# Mutating a helical minibinder against COP9 signalosome complex subunit 3-like

Target sequence: AITTPAMAVSHIMLESYKKYILVSLILLGKVQQLPKYTSQIVGRFIKPLSNAYHELAQVYATNKPSELRNLVNKHSEMFNRDNNMGLVKQCLSSLYKKNIQRLTKVRRLLLGFWHHCSSEG

Starting binder sequence: NEEEEEEAARLLELAKAMAVFFIYRGMIKEAAREGKANGTYDPELDRKKRKILRKKRERVERLMNQ

Folding the sequences together gives this model.
Amino acid sequence: AITTPAMAVSHIMLESYKKYILVSLILLGKVQQLPKYTSQIVGRFIKPLSNAYHELAQVYATNKPSELRNLVNKHSEMFNRDNNMGLVKQCLSSLYKKNIQRLTKVRRLLLGFWHHCSSEG
Amino acid sequence: NEEEEEEAARLLELAKAMAVFFIYRGMIKEAAREGKANGTYDPELDRKKRKILRKKRERVERLMNQ
Repeated sequence: AITTPAMAVSHIMLESYKKYILVSLILLGKVQQLPKYTSQIVGRFIKPLSNAYHELAQVYATNKPSELRNLVNKHSEMFNRDNNMGLVKQCLSSLYKKNIQRLTKVRRLLLGFWHHCSSEG
Repeated sequence: NEEEEEEAARLLELAKAMAVFFIYRGMIKEAAREGKANGTYDPELDRKKRKILRKKRERVERLMNQ
């Protein structure tokens, strides 16, 4: 896209960051900063390509499920294209209550992502 | 409960380690592509970066096995 002028940001780099945002919201309730070198790369090249996910984090912080649901509906086509609607639904449900079934789903989704994307790397 | 909190912490560290691995791998690939295209590719530097990448992969795999 027009927001990556000097570096080719790969789809897998973006996908891993987007998933990290979602998992951080599900498990911690906020987006935690990545280690120093990685956070510099994210800030320069990746964050401009993930605006909707940062908007999701902002609305999540309001702790208002209806506002979060409205935002998810607004961006639903994009979340589906990213294959992230499963994790996004877990973000919605995490505002209601914690449960062990959510942790199992998150683990399964992370492992599937790793096995699909980590080979030959 | 405490077991759920521990599992949540492990999953967060796992997601963090995966992001670090994939972003670093992407940067190595881009540096190699650019260096080969403009004649500045440094195979010894690339080898050192890939050694670091292997350590990052190992961290992900350790966290997966906890």

The target was COP9 signalosome complex subunit 3-like from Bilateria, possibly a single domain of it, and the binder was a 66-residue minibinder. All structures and binding effects described here were computed, and none was measured.

The site was largely helical and hydrophobic. The binder's first helix ran from target L103 and R107, past target V23 and Y20, to target Y37, I41 and A8. Midway along, binder F22 lay among target I12, F113, W114 and C117. The binder's second helix also reached target W114, through R57, V60 and M64. Each mutant was made from the best design so far and compared with it.

## The two ends of the first helix

The E4→K and E30→N mutant's predicted grip on the target was tighter than the starting design's. Binder E4 had rested against target I100, whereas K4 only grazed target L103. At the far end, N30 gave up the glutamate's contact with target M7 but stayed against target A8 and hydrogen-bonded to its backbone, a job that suits an amide. Binder M27 also reached target M13, while binder E7 lost its salt bridge to target R107. The new hydrogen bond may have helped, though either mutation could have been responsible. Both were carried forward.

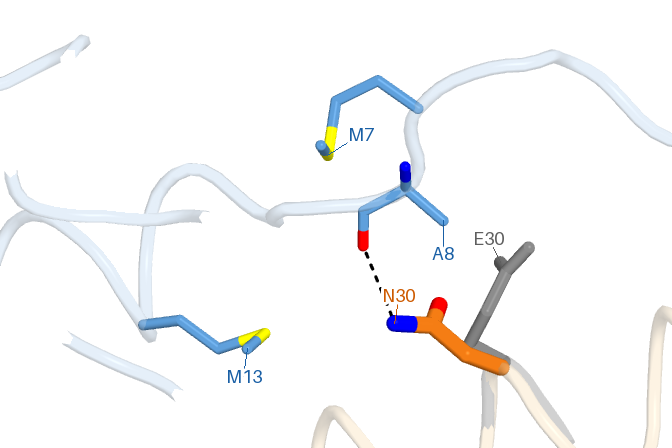
E30→N beside target M7, A8 and M13, with the old side chain in gray, the new one in orange and target residues in blue. Each close-up shows one of several predicted models, with close polar atoms joined by dashes; only those that persist from model to model count as bonds in the text.

## The middle of the first helix

A8→M with K16→D left the binder's predicted hold far looser. Binder A8 had only brushed target L27, Q101 and L103, while K16 had lain against target Y20 and P35 and hydrogen-bonded to target Q32. The mutant could not be placed reliably, so its contacts were unknown. Aspartate lacks lysine's reach and reverses its charge, and methionine might have crowded position 8. Neither was kept.

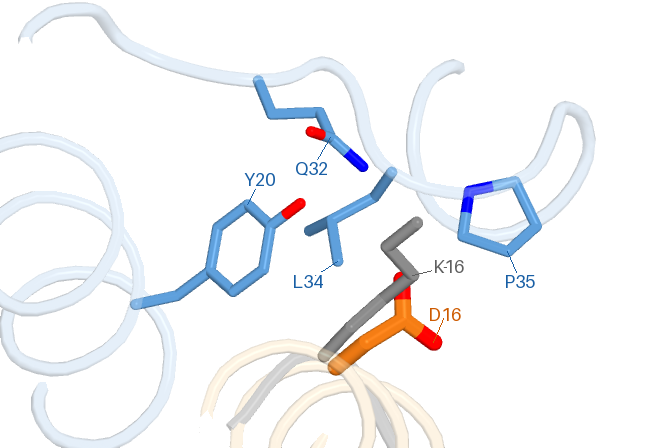
K16→D with target Y20, Q32, L34 and P35.

The L12→N and I23→L mutant was predicted to engage the target far less strongly than the best design so far. Binder L12 had fitted against target S24 and L28; N12 kept the L28 contact and hydrogen-bonded to the serine. Binder L23 retained target M13, T38 and I46 but lost I41. The cost of taking an amide out of water, the altered branching at position 23, or both could explain the drop. The pair was discarded.

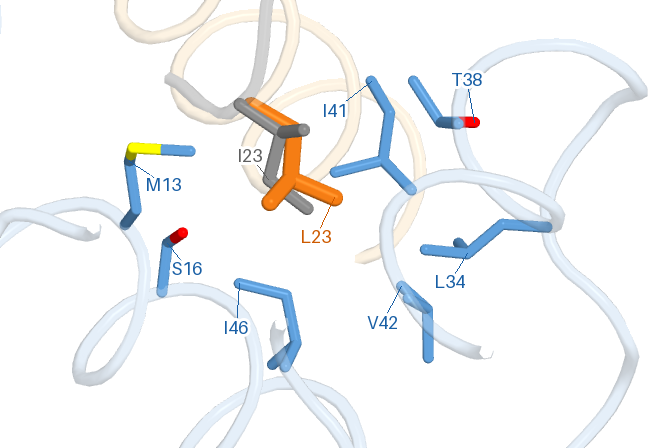
I23→L among target M13, T38, I41 and I46.

What Y24→W with E61→N produced was essentially unaltered predicted binding. Binder W24 leaned on target Y37, as the tyrosine had, and added a hydrogen bond to target T38. Binder position 61 scarcely reached target W114 with either side chain. A larger ring and an extra hydrogen bond thus brought no evident net gain, and the best design so far stayed unchanged.

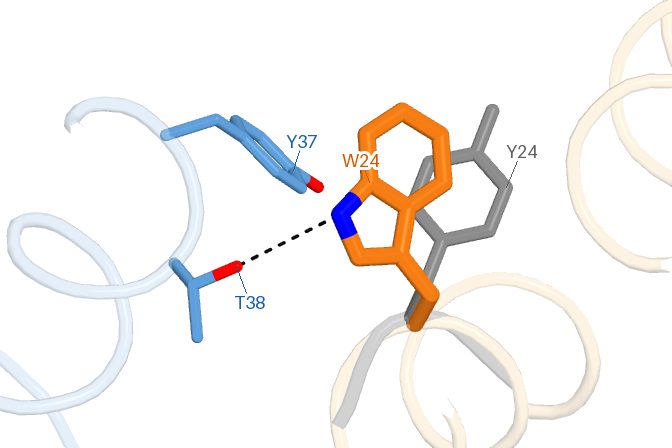
Y24→W next to target Y37 and T38.

It seemed that K16→M, I23→V and R33→A together left predicted affinity far lower. Binder M16 still lay against target Y20 and P35, but touched target Q32 without the lysine's hydrogen bond. The shorter V23 kept target T38 and I41 while losing M13 and I46, and A33 gave up a marginal contact with target A8. Thinner packing at position 23 and the missing charge at 16 were both plausible causes. None of the three was retained.

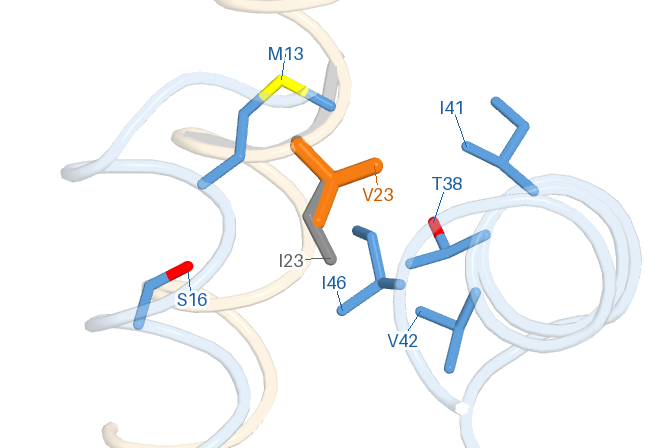
I23→V with target M13, T38, I41 and I46.

With A15→M and Y24→N, the modelled grip was tighter than before. Binder A15 had touched only target V23 and L110; methionine kept both and extended to target K19 and Y20, suggesting that its flexible chain filled space the alanine had left empty. Binder N24 stayed against target Y37 and hydrogen-bonded to target T38. Elsewhere, binder K4, L14 and M18 gained contacts with target I100, L110 and F113, respectively. The two mutations' contributions could not be separated, and both joined the best design so far.

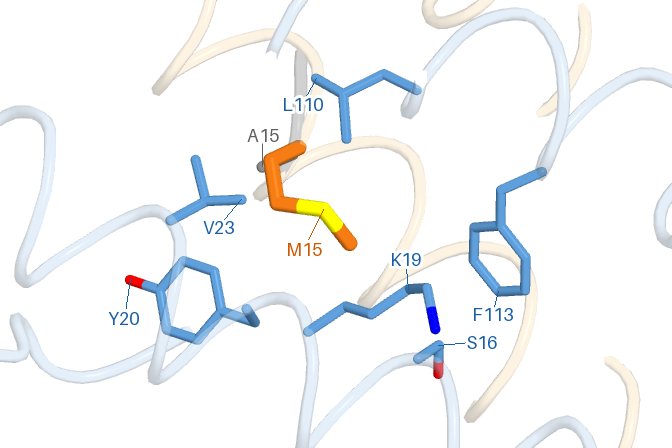
A15→M among target K19, Y20, V23 and L110.

A8→T, L12→V and R25→F left the computed hold looser. Binder T8 remained as peripheral as the alanine, and V12 traded target S24 for L27 while keeping L28. Binder R25 had hydrogen-bonded to the backbone of target C117 and S118 and formed a salt bridge with target E120. Phenylalanine could do neither and merely skimmed target G121. Those lost polar contacts offered a likely explanation, although the smaller residue at 12 may have contributed. The mutant was set aside.

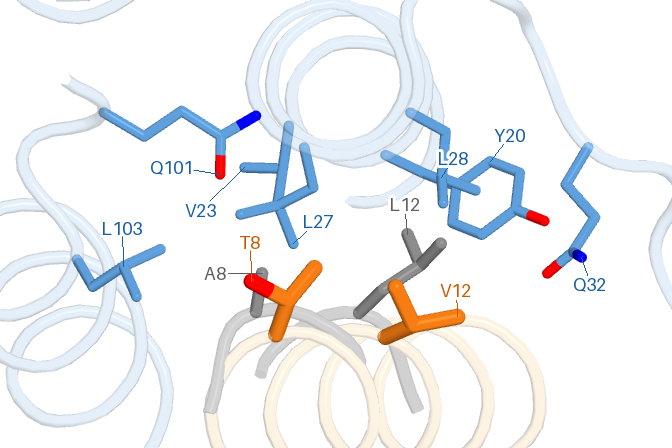
L12→V and A8→T near target L27, L28, Q101 and L103.

The L12→Q and M18→Y mutant engaged the target less strongly in the prediction. Binder Q12 kept the leucine's neighbours, added target L27 and hydrogen-bonded to target S24. Binder Y18 preserved the methionine's contacts with target L110, F113 and W114 and added a hydrogen bond to the L110 backbone. Meanwhile, binder K16 lost its bond to target Q32. The new bonds perhaps failed to repay the cost of burying polar groups, and neither mutation was kept.

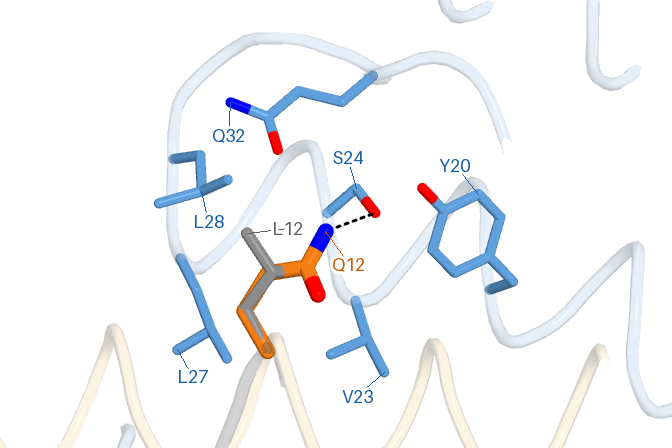
L12→Q beside target S24, L27 and L28.

## The flanks of the hydrophobic site

L14→E with M27→Y produced weaker predicted binding. Binder position 14 exchanged hydrophobic contact with target L110 for a salt bridge to target R107. Binder Y27 kept target I41 and reached F45 but lost M7 and M13, while binder M18 came away from target F113. An exposed salt bridge competes with water and may have been poor compensation for lost packing, or the rigid ring may have fitted less well than methionine. Both mutations were dropped.

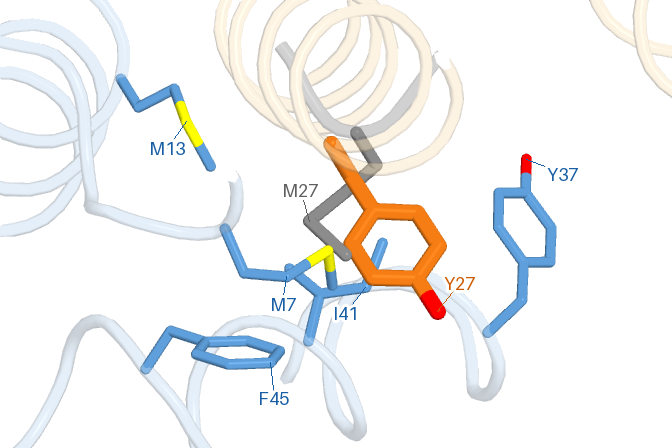
M27→Y with target M7, M13, I41 and F45.

E7→F with N30→D appeared to leave computed affinity far lower. In the best design so far, binder E7 touched target L103 and had regained its salt bridge to target R107. F7 spread across target I100, L103, T104 and R107 but could not pair with the charge. Binder D30 kept the hydrogen bond to the backbone of target A8 and lay against target M7 and A8. Binder K4, L14 and M18 all lost contacts, so the local gains may have come at the expense of the helix's overall fit. Neither mutation went forward.

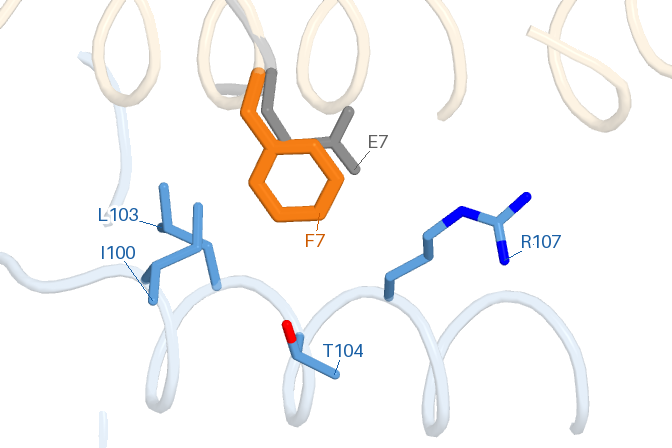
E7→F beside target I100, L103, T104 and R107.

The R25→L and V60→L mutant's predicted grip was looser than before. Binder L25 made no lasting contact, forfeiting the arginine's bonds to target C117, S118 and E120. On the binder's second helix, L60 sat against target W114 just as valine had. Binder F22 also lost touch with target S118. The contacts pointed to the missing arginine as the likelier cause, without isolating it, and the mutant was not kept.

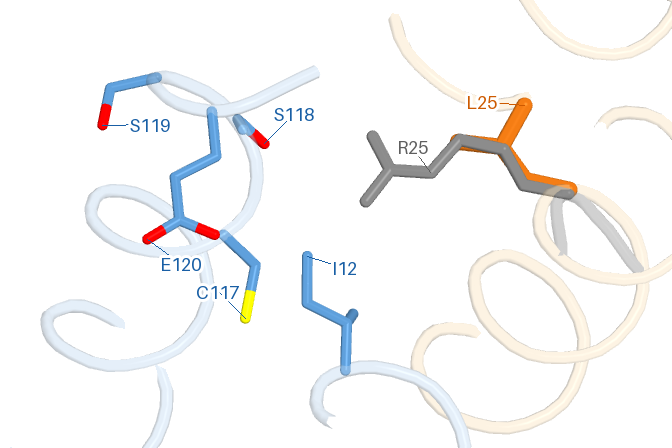
R25→L near target C117, S118 and E120.

## Along the face of the first helix

L12→H with V20→P left the modelled hold far looser. Binder L12 had rested on target S24 and L28, and V20 on target P35 and T38, but no trustworthy arrangement emerged for the mutant complex. Proline lacks the backbone hydrogen that a helix needs and could have distorted the main binding helix; histidine also put a polar ring at a mostly nonpolar spot. Both were discarded.

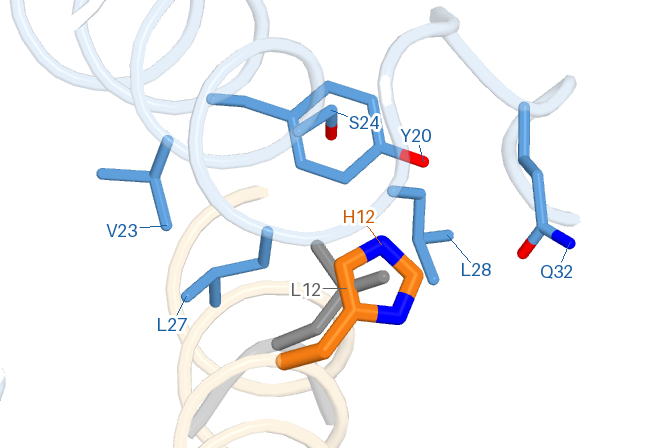
L12→H with target V23, S24, L27 and L28.

The L11→Q and R25→H mutant was expected to engage the target less strongly than the best design so far. Binder L11 had nestled among target L103, V106 and R107, and glutamine retained only R107. Binder H25, shorter than arginine and usually uncharged, made none of its bonds to target C117, S118 and E120. Either the hydrophobic or the polar loss could have accounted for the result, and neither mutation was adopted.

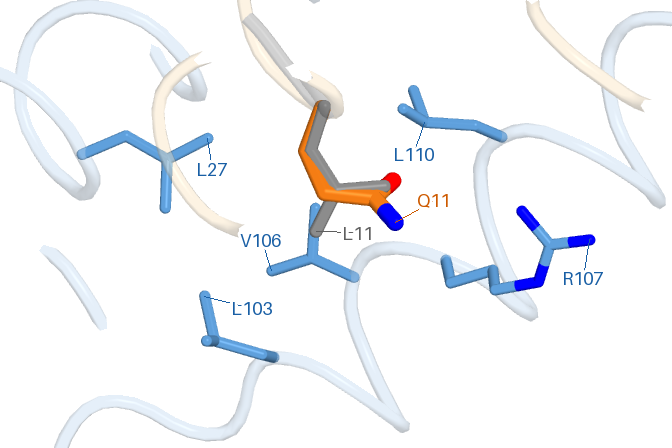
L11→Q among target L103, V106 and R107.

What A8→Q with N24→E produced was weaker computed binding. Binder Q8 settled against target L103, which alanine had hardly reached, while binder K4 lost target I100. Binder E24 reproduced the asparagine's contact with target Y37 and its hydrogen bond to target T38. These contacts did not clearly explain the decline, and the best design so far stood.

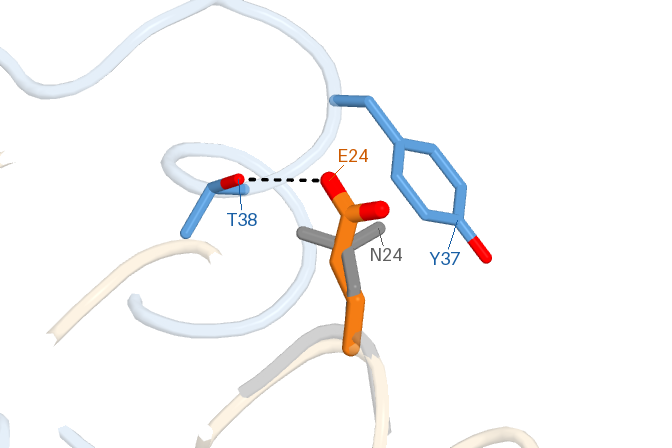
N24→E next to target Y37 and T38.

On its own, K16→L seemed to leave predicted affinity far lower. Binder L16 kept target Y20 and added P35, but could not hydrogen-bond to target Q32. Here the effect belonged to a single position. Together with the aspartate and methionine mutants, it suggested that this spot favored lysine's combination of a long carbon chain and a positive tip. K16 was retained.

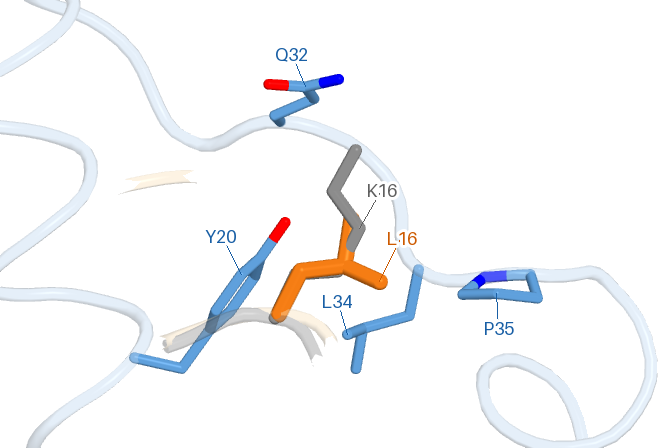
K16→L with target Y20, Q32, L34 and P35.

## The second helix and the edges of the interface

The M15→I, R57→A and V60→A mutant's computed grip was looser than before. Binder I15 touched the same target residues as methionine, and both alanines still met target W114. However, the backbone of target S118 lost its hydrogen bonds from binder positions 57 and 25. Those losses, thinner cover over the tryptophan, or isoleucine's branched shape could each have mattered. All three mutations were dropped.

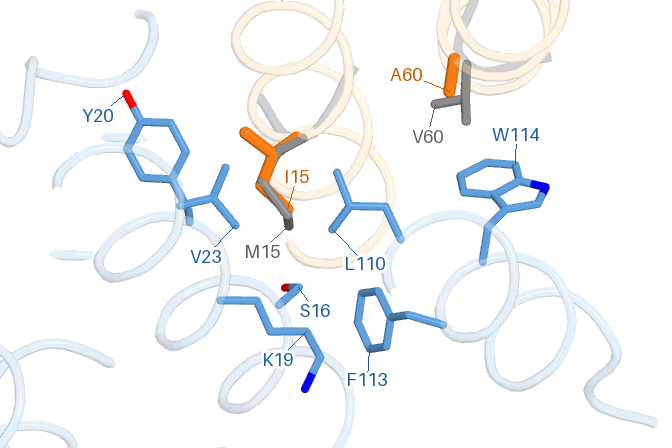
M15→I and V60→A with target K19, Y20, V23, L110 and W114.

A31→I left the binder's predicted hold tighter than that of the best design so far. Binder A31 had made no consistent contact, and isoleucine only just reached target M7, too faint a touch to explain the gain with confidence. Binder K16 lost its hydrogen bond to target Q32 here, which suggested that the lysine's value did not rest on that bond alone. I31 was carried forward.

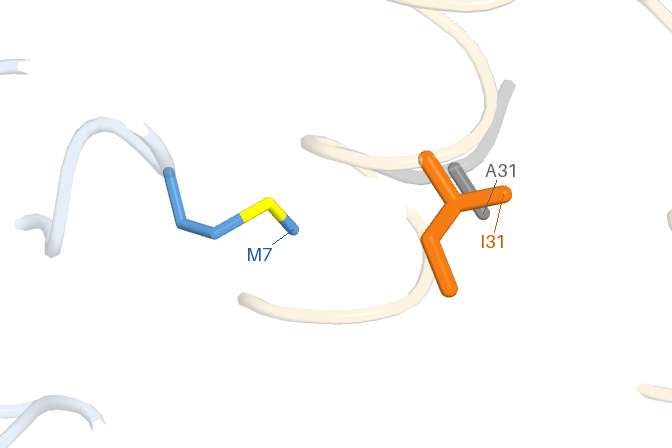
A31→I near target M7.

The E3→S, I28→T and K36→R mutant was predicted to engage the target more strongly than the best design so far. None of these binder positions held a stable contact with the target before or after. The new interaction was a salt bridge between the unchanged binder K29 and target E120. An indirect effect on charge or helix placement was possible, but no single mutation could be credited. All three were kept.

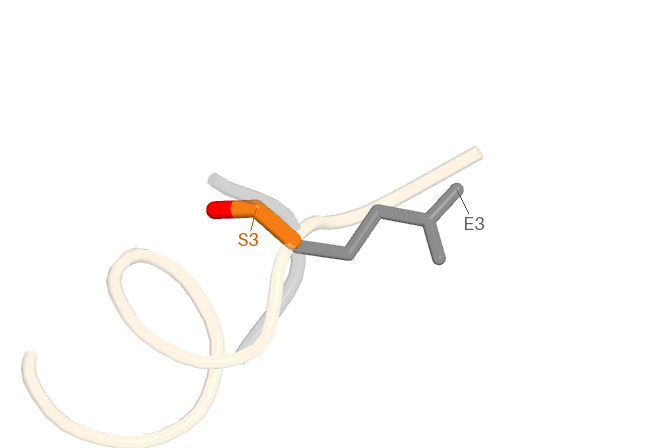
E3→S, with no target residue close enough to be drawn.

V20→E with E61→G produced weaker modelled binding. Binder E20 kept the valine's contact with target P35 and hydrogen-bonded to target T38, while G61 lost the contact that E61 by then made with target W114. Target E120 gained a salt bridge to binder R57 and lost the one to binder K29. A partly buried charge at 20, or a helix loosened by glycine, may have outweighed the new bonds. The pair was not kept.

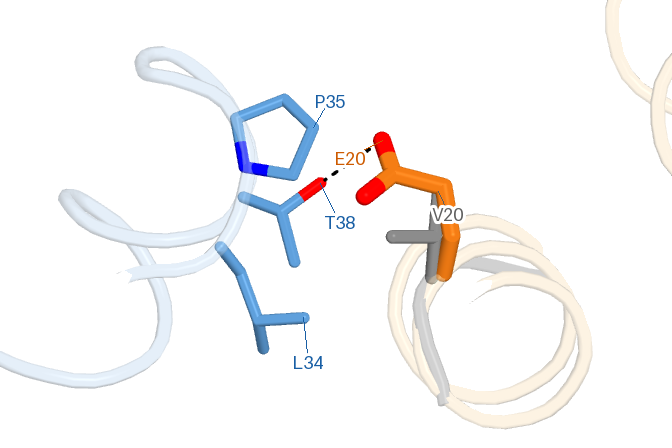
V20→E beside target L34, P35 and T38.

## The whole interface

The best design overall carried E3→S, E4→K, A15→M, Y24→N, I28→T, E30→N, A31→I and K36→R. Its predicted binding was far better than the starting design's, and its interface was modelled with confidence.

Final binder sequence: NESKEEEAARLLELMKAMAVFFINRGMTKNIAREGRANGTYDPELDRKKRKILRKKRERVERLMNQ

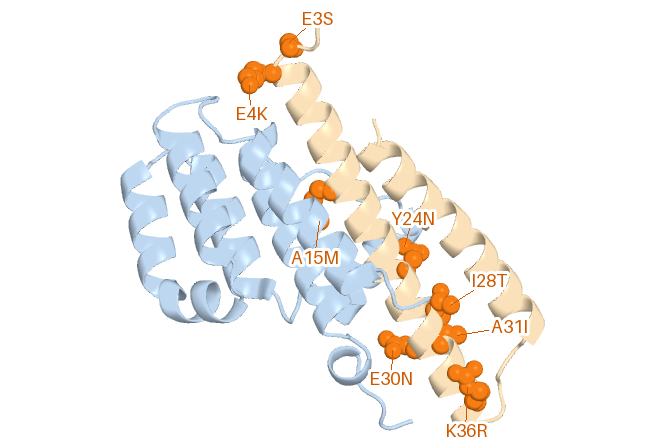
The whole final complex, with the target in pale blue, the binder in pale orange and side chains that differ from the start as orange spheres.

The predictions favored a hydrophobic face on the binder's first helix: L11 against target L103 and V106, L12 against target S24 and L28, M15 between target Y20 and L110, and I23 against target I41 and I46. Binder M18, F21, F22, V60 and M64 surrounded target W114, although F21, F22 and M64 were never varied. At the edge, isoleucine was preferred to alanine at binder position 31.

Around that face, the favored designs had long, positive side chains: K16 beside target Y20, R25 at target C117, S118 and E120, and R57 at target W114 and S118. They also had small neutral amides, N24 and N30, bonded to target T38 and the backbone of target A8. Only positions 16 and 31 were changed alone, so the other preferences remained inferences from combined mutations.

The predictions argued against replacing binder K16 or R25, putting polar residues at 11 or 12, reshaping I23, or introducing proline or glycine into the contacting helices. Extra hydrogen bonds were no guarantee of better predicted binding; the favored designs kept both the hydrophobic face and its positive border intact.